# Reading a minibinder interface on a Brassica carinata protein

A phenylalanine sits in a short loop between helices of the target, a No apical meristem-associated C-terminal domain-containing protein from Brassica carinata. The sequence used here may be one domain of it.

Target: MRQVKMSATSKDFHKLGKDSAAKKYRGILAKVKAQNEDVEKNHQAELQKYSISDQMELLDVMEQKGVSNFNIKEEKERLKEDLHLAEEKWSAIEVLHVDWYKLGESWMAKP

Starting binder: SSSSPLSAAQIAALERLVENADMFRGMKEFVAEKPAEGGGVVELTEEEMRAVRELFEQAREARRILIEEQQ

Modelled complex:
């Protein structure tokens, strides 16, 4: 895996993220495009949880850095509502287990 | 599928989430390396705040499209 080291200066968010995220999300997208019905539903649920987790992690970094001009608390509340809605929609799929990915938990064991 | 295959809007929403993941990762690294004002708080510029807010909204909209299967 190639890392792009950056100075703190002009970051191109698109360029910076290209090398690091592409494998995880593109692999999931390719499986969705294969259109295996049960696998597709599981991978859609995974993408929902990953998207919300990514946003929570950004808010955590902003909070740890002391970012003062962004309403972090309000946005976290909105994401919790989004997560609750997604879990209600996909609860049968969640029983098939992706809990090891819940919101940045360090538990990464996979059976 | 038991209901229906993915619509073009749902596929576009999935692709949007993939693009957004790259941008969220870049934003996280950008914020983590942003220097603090004299050891105090960090303030985002107006453009940075707008970019963050827009990205959150784009991701939220894409997730809603995936939840709503019907036209």
């Amino acid at each position: 895996m190639r890392q792009v080291k950056m100075s703190a200066t002009s970051k191109d968010f698109h360029k910076l993220g290209k090398d690091s995220a592409a494998k995880k999300y593109r692999g999931i997208l390719a499986k969705v495009k294969a259109q295996n019905e049960d696998v597709e539903k599981n991978h859609q649920a995974e993408l929902q949880k990953y998207s919300i987790s990514d946003q929570m992690e950004l808010l955590d970094v902003m909070e740890q850095k002391g970012v003062s001009n962004f309403n972090i608390k309000e946005e976290k509340e909105r994401l919790k509502e989004d997560l609750h809605l997604a879990e209600e929609k996909w609860s049968a799929i969640e029983v098939l287990h992706v809990d090891w990915y819940k919101l940045g938990e360090s538990w990464m064991a996979k059976p | 599928s038991s209901s229906s295959p993915l619509s073009a809007a749902q596929i576009a929403a999935l692709e949007r989430l993939v693009e957004n993941a790259d941008m969220f990762r870049g934003m996280k690294e950008f914020v983590a390396e942003k220097p603090a004002e004299g050891g105090g708080v960090v303030e985002l510029t107006e453009e940075e705040m707008r970019a963050v807010r827009e990205l959150f909204e784009q991701a939220r909209e894409a997730r809603r499209i995936l939840i709503e299967e019907q036209q």

That phenylalanine is the target's F70, and the helices around it mix leucines with charged and polar residues. The 71-residue binder meets them with two helices and its own loops. Structures and outcomes alike are computed rather than measured, with each effect drawn from comparing modelled interfaces.

All substitutions are in the binder. Each design is built on and compared with the reference, the best design so far, which is initially the starting binder.

## The second helix

Problem: A design substitutes E to I at position 57, where the glutamate only grazes the target's R78. What is the predicted effect?

Solution: It is negative. Isoleucine finds no lasting partner, and the binder's connecting loop loses contacts with the target's S68 and N69. A negative charge near the arginine may help even without close contact.

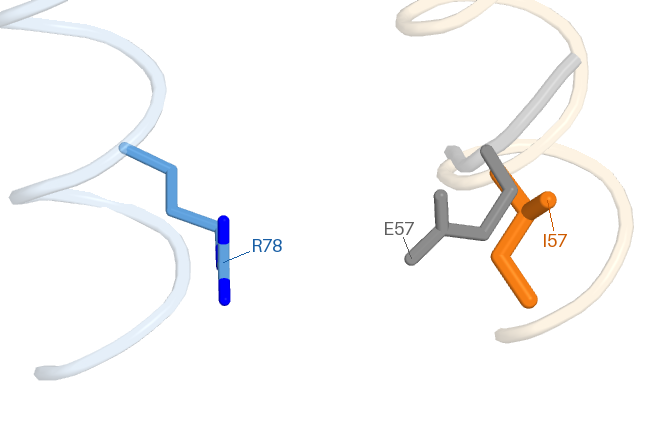
E to I at position 57 beside the target's R78, with the old side chain gray, the new one orange and target residues blue. Only one of the repeated predictions is pictured each time, with dashes for its possible hydrogen bonds; the discussion ignores those that don't recur across predictions.

Problem: The binder's I67 rests against the target's Q48, L85 and K89. How does I to R at position 67 fare?

Solution: Predicted binding is about the same, so the reference stays. Arginine keeps the contact with L85 and forms a salt bridge with the target's D82, perhaps trading lost packing for charge pairing.

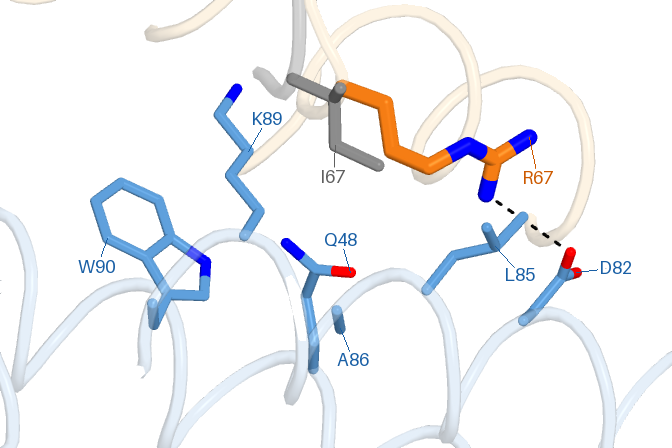
I to R at position 67, with the target's Q48, D82, L85 and K89.

Problem: M to A at position 49 comes with I to A at position 67. The methionine lies against the target's N69, and the isoleucine against its Q48, L85 and K89. What happens when both shrink?

Solution: Little changes in silico. Both alanines scarcely reach the target, while the binder's V41 and V52 gain contacts with the target's G66 and M62. Neither large side chain seems essential, though these gains may mask a cost.

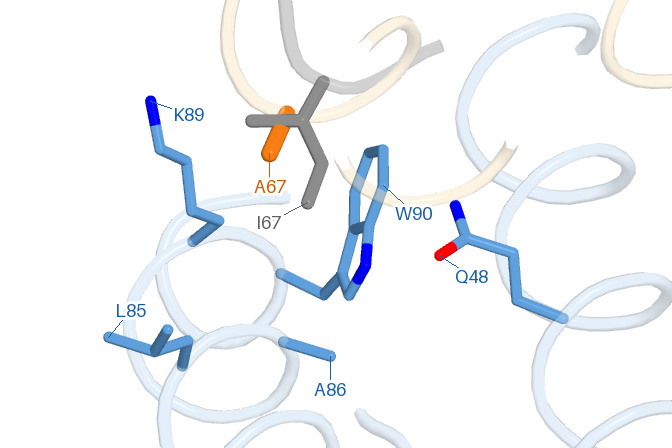
I to A at position 67, with the target's Q48, L85 and K89.

## The loops and the first helix

Problem: Take S to Q at position 2 and V to P at position 42. The serine brushes the target's E37, while the valine packs against its V67 and shares a backbone hydrogen bond with its S68. How does this design compare?

Solution: It underperforms in silico. Glutamine holds no steady contact, and proline only skims the target's loop. Proline has no backbone NH to donate, which could explain the lost hydrogen bond, but its effect is not isolated.

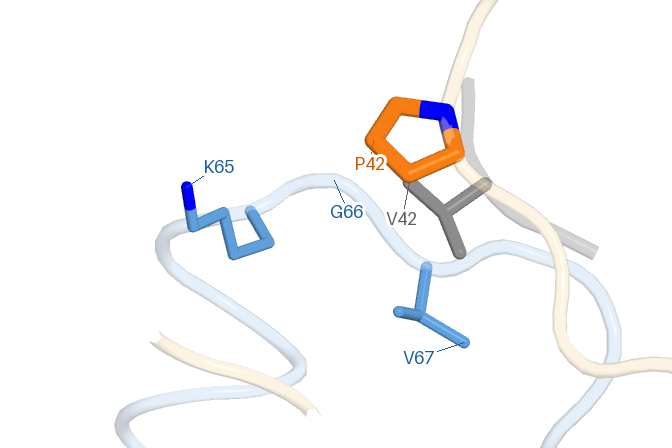
V to P at position 42, facing the target's K65, G66 and V67.

Problem: The binder's F30 lies against the target's F13. What follows from F to I at position 30?

Solution: The predicted effect is neutral. Isoleucine has no stable target contact, while the binder's L44 picks up the target's F70. The aromatic pairing appears dispensable.

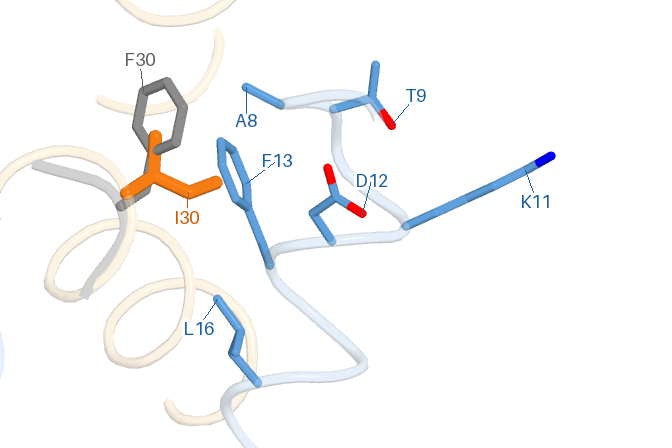
F to I at position 30, near the target's D12, F13 and L16.

Problem: A design combines S to L at position 1 with A to I at position 32. The serine has no regular partner, and the alanine's backbone hydrogen-bonds to the target's K65. What is expected?

Solution: Predicted binding is far weaker, and the binder can no longer be placed with confidence. A branched side chain might fit poorly at this helix end, but without reliable contacts neither substitution can be singled out.

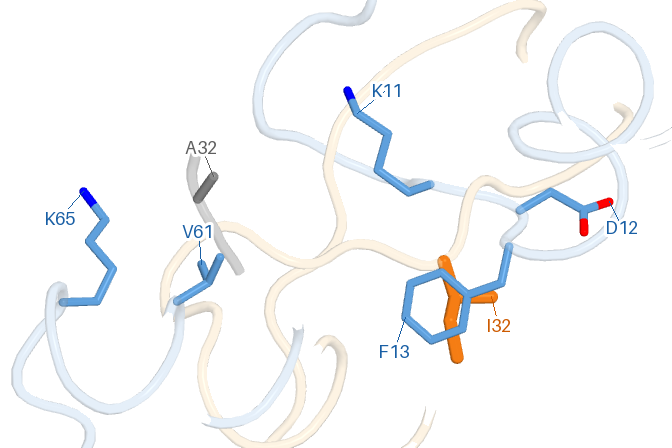
A to I at position 32, laid onto the earlier design's pose, near the target's F13, V61 and K65.

Problem: The binder's E29 makes only glancing contact with the target's L16. What does E to Y at position 29 do?

Solution: It is computed to be highly unfavorable, and the binder's placement becomes uncertain. The contacts do not explain why, but a position that hardly touches the target is evidently not always free to change.

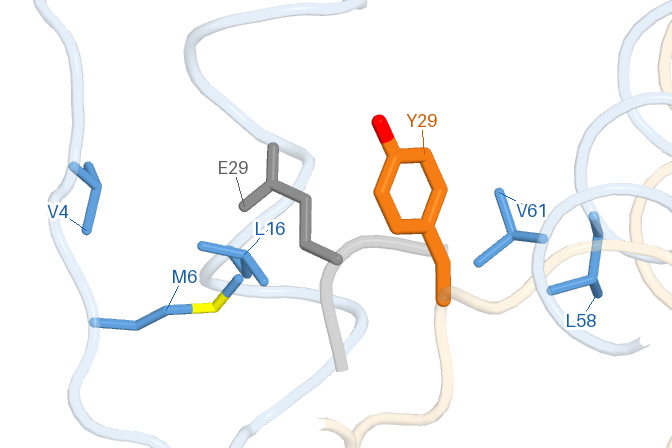
E to Y at position 29, laid onto the earlier design's pose, near the target's M6, L16 and L58.

Problem: The binder's E15 forms a salt bridge with the target's K33. What comes of reversing its charge with E to K at position 15?

Solution: The substitution is predicted to weaken binding. Lysine leans on the target's L29 instead, and the salt bridge is gone. Replacing an opposite charge with a like one near K33 is the probable cost.

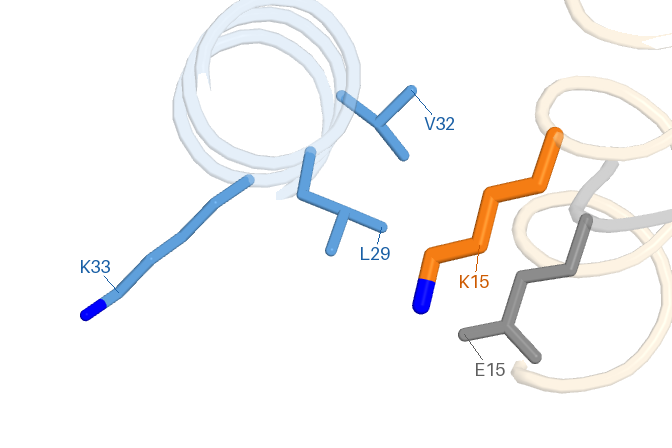
E to K at position 15, with the target's L29, V32 and K33.

Problem: The binder's L14 sits against the target's L29 and L47. How does L to M at position 14 compare?

Solution: It outperforms in silico and becomes the reference. Methionine keeps L47 and gives up L29 for the target's H43 and Q44. Its flexible, unbranched chain may fit better along that target helix.

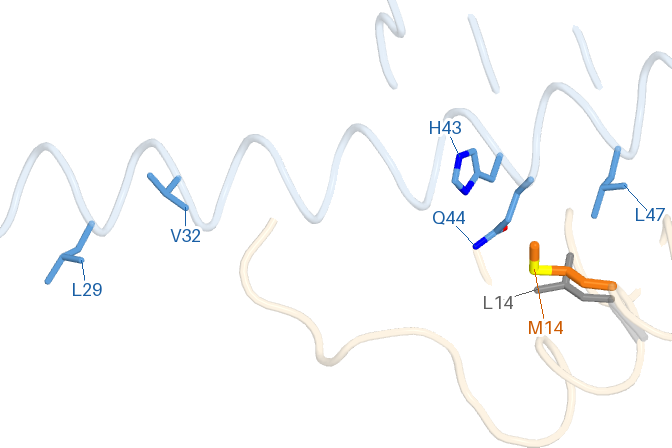
L to M at position 14, among the target's L29, H43, Q44 and L47.

## The central helices and their surroundings

Problem: In this reference, the binder's K28 forms salt bridges with the target's D54 and E57 and packs against E57 and L58. What is the effect of K to I at position 28?

Solution: Predicted binding is weaker. Isoleucine keeps the packing but cannot pair with the acids, which the binder's R25 now engages. Lysine's combination of a nonpolar stem and a charged tip probably suits this spot better.

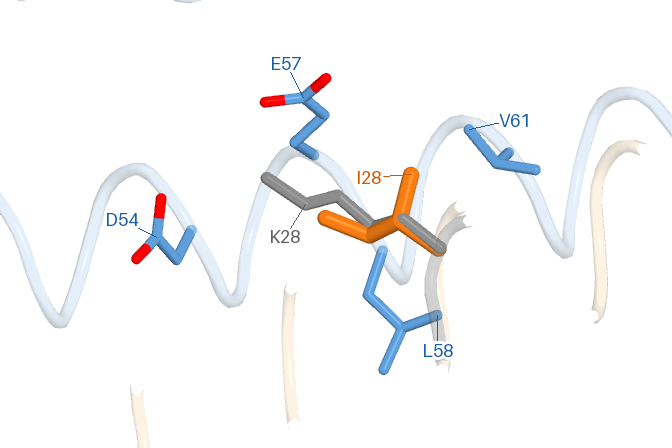
K to I at position 28, with the old binder laid onto the new pose, beside the target's D54, E57 and L58.

Problem: K to M at position 28 is paired with R to P at position 60. The lysine has the contacts just described, and the arginine bridges to the target's E75 and D82 while lying against its like-charged R78. How does the pair fare?

Solution: The pair is computed to be unfavorable. Methionine packs against the target's E57, L58 and V61, and proline just grazes its Q55. Both positions lose their salt bridges, and proline may also strain the helix, so the cause cannot be pinned on either.

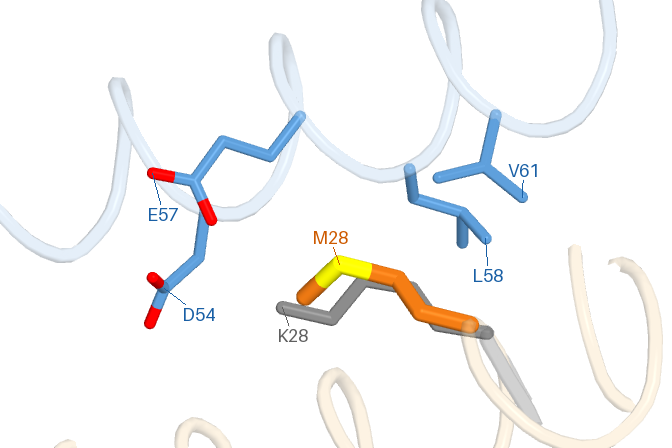
K to M at position 28, with the target's D54, E57, L58 and V61.

Problem: Consider E to G at position 43 with R to A at position 60. The glutamate rests on the target's N69, and the arginine pairs with its E75 and D82. What is predicted?

Solution: The design underperforms by a wide margin in silico. Glycine hardly reaches N69, and alanine only brushes the target's R78 and D82. Lost charge pairing and a looser loop could both contribute.

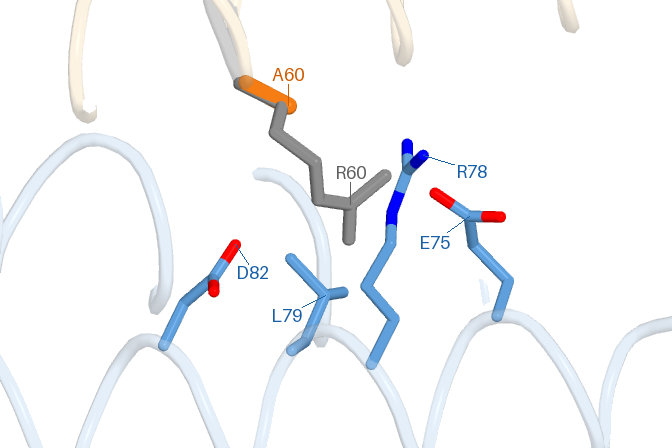
R to A at position 60, with the target's E75, R78 and D82.

Problem: A design makes M to N at position 14 and L to T at position 66. The methionine contacts the target's H43, Q44 and L47, and the leucine also meets Q44. How do polar side chains do here?

Solution: Predicted binding holds about level, and the reference is unchanged. Asparagine hydrogen-bonds to Q44 and still touches L47, while threonine hydrogen-bonds to the target's Q48. Glutamines offer both carbon chains and amide groups, so hydrogen bonds can plausibly stand in for packing. Reaching Q44 may matter more at position 14 than being nonpolar.

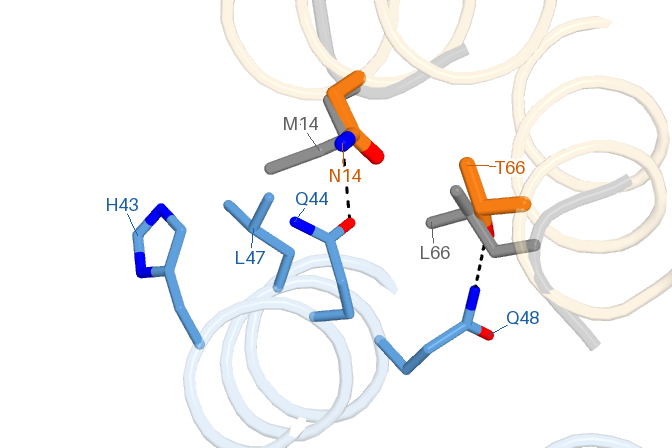
M to N at position 14 and L to T at position 66, with the target's H43, Q44, L47 and Q48.

Problem: The binder's E43 packs against the target's N69. What does E to L at position 43 do alone?

Solution: The predicted effect is negative. Leucine still meets N69, although the binder's F56 loses touch with the target's E75. The local contacts offer no clear explanation, but glutamate may simply suit this polar loop better.

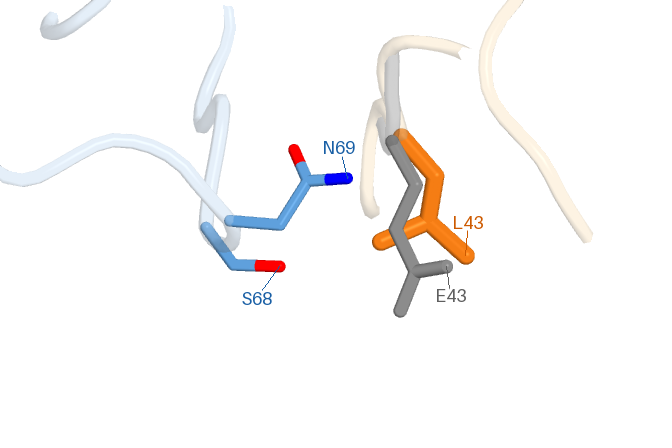
E to L at position 43, beside the target's S68 and N69.

Problem: F to H at position 56 accompanies R to K at position 60. The phenylalanine nestles among the target's Q55, L58, L59, F70 and E75, and the arginine pairs with E75 and D82. What is the result?

Solution: The design roughly ties with the reference in silico and is not carried forward. Histidine packs against Q55 and L59 and hydrogen-bonds to Q55, while lysine keeps the bridge to E75. Retaining a ring and a positive charge seems enough, in contrast to the designs with proline or alanine at position 60.

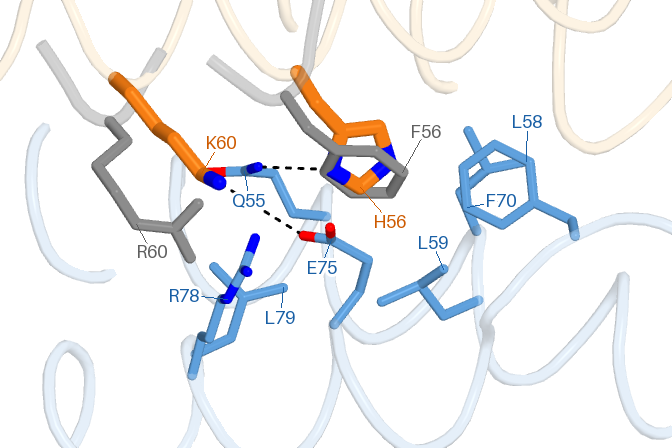
F to H at position 56 and R to K at position 60, with the target's Q55, L59, F70 and E75.

## The helix ends and neighboring positions

Problem: A design joins L to P at position 6 with A to R at position 32. The leucine now only brushes the target's E40 and Q44, and the alanine's backbone bonds to its K65. How does it compare?

Solution: Predicted binding is stronger, and this design becomes the reference. Proline settles against E40, while arginine keeps the backbone bond and adds packing against the target's V61. Proline may steady the loop, and arginine's unbranched stem may fit where isoleucine might not, but neither is tested alone.

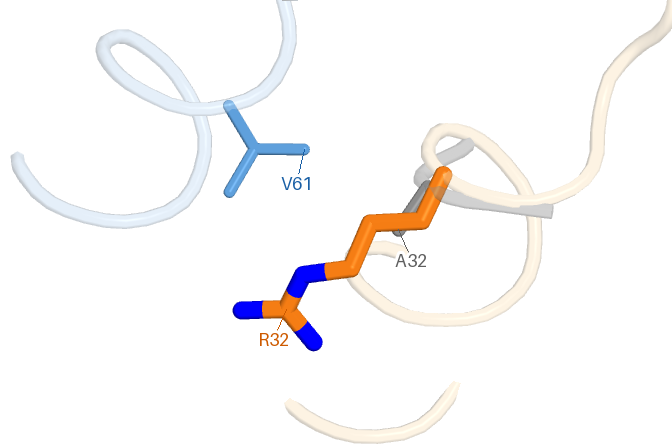
A to R at position 32, next to the target's V61.

Problem: The binder's Q70 lies against the target's W90. What is the effect of Q to M at position 70?

Solution: The substitution is predicted to weaken binding. Methionine touches both W90 and the target's K89, but the binder's F56 loses the target's F70. Extra packing at the edge may come at the expense of the central fit.

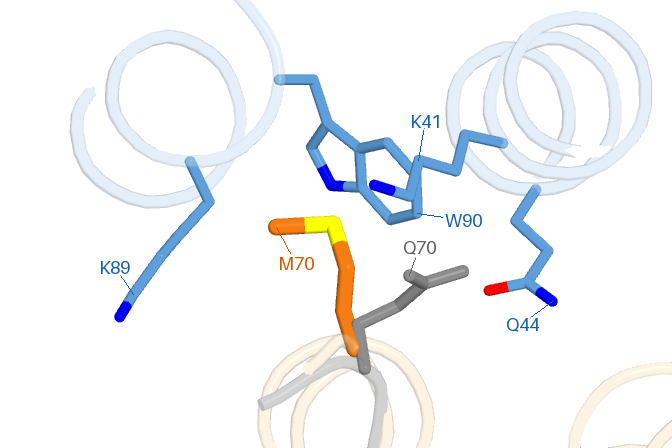
Q to M at position 70, with the target's K89 and W90.

Problem: K to R at position 28 comes with K to H at position 34. Here the binder's K28 bridges to the target's E57 and packs against E57, L58 and V61, while its K34 makes a backbone hydrogen bond to the target's K65. What is expected?

Solution: The predicted effect is strongly negative. Arginine bridges to the target's D54 and E57 but leaves V61, and histidine keeps the backbone bond. The binder's R63 also loses a hydrogen bond to the target's Q55. These shifts do not account for so large a drop, and either substitution could be responsible.

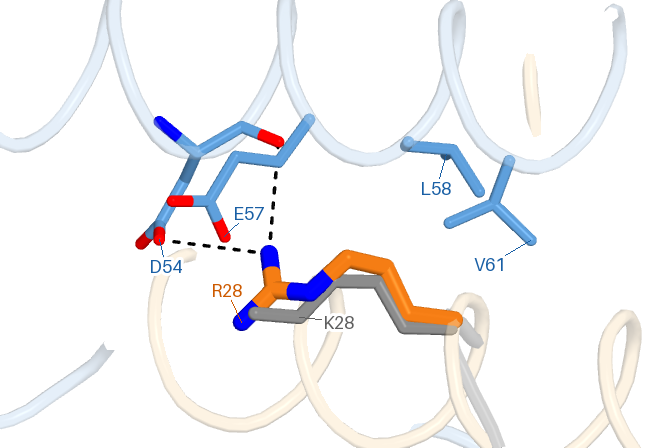
K to R at position 28, with the old binder laid onto the new pose, beside the target's D54, E57, L58 and V61.

## The whole interface

The best design carries L to P at position 6, L to M at position 14 and A to R at position 32. Its predicted binding is far stronger than the starting binder's, and its interface is modelled with confidence.

Final binder: SSSSPPSAAQIAAMERLVENADMFRGMKEFVREKPAEGGGVVELTEEEMRAVRELFEQAREARRILIEEQQ

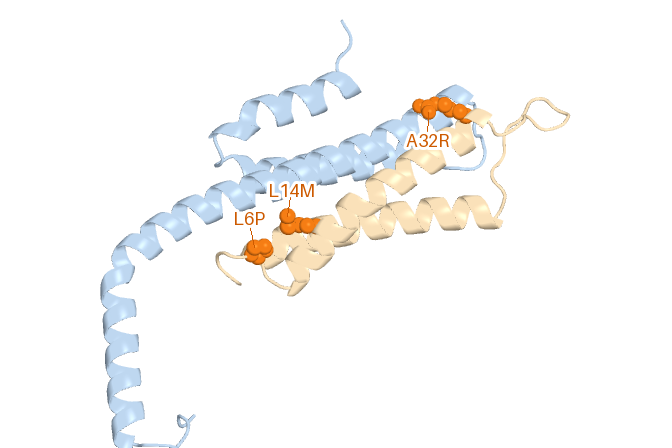
The final complex, with the target pale blue, the binder pale orange and side chains that differ from the start as orange spheres.

The predictions favor a nonpolar center flanked by matching charges. The binder's F24, M27, V31 and F56 cover the target's L58, L59, V61, M62 and F70. Of these, only position 56 is varied, and it tolerates histidine alongside lysine at position 60. The binder's R63, also never varied, links the target's Q48, S51, Q55 and D82.

Among the charged positions, the predictions favor lysine at 28 facing the target's E57, a positive side chain at 60 facing its E75, and glutamate at 15, 29, 43 and 57. They also favor methionine at 14 against the target's Q44 and L47, proline at 6 together with arginine at 32, glutamine at 70, and valine at 42 with its backbone bonded to the target's S68. Positions 30, 49, 66 and 67 appear more forgiving.

The modelled results argue against swapping those charged residues for nonpolar ones, against proline at 42 or 60, and against assuming that an added contact or a conserved charge makes a substitution safe.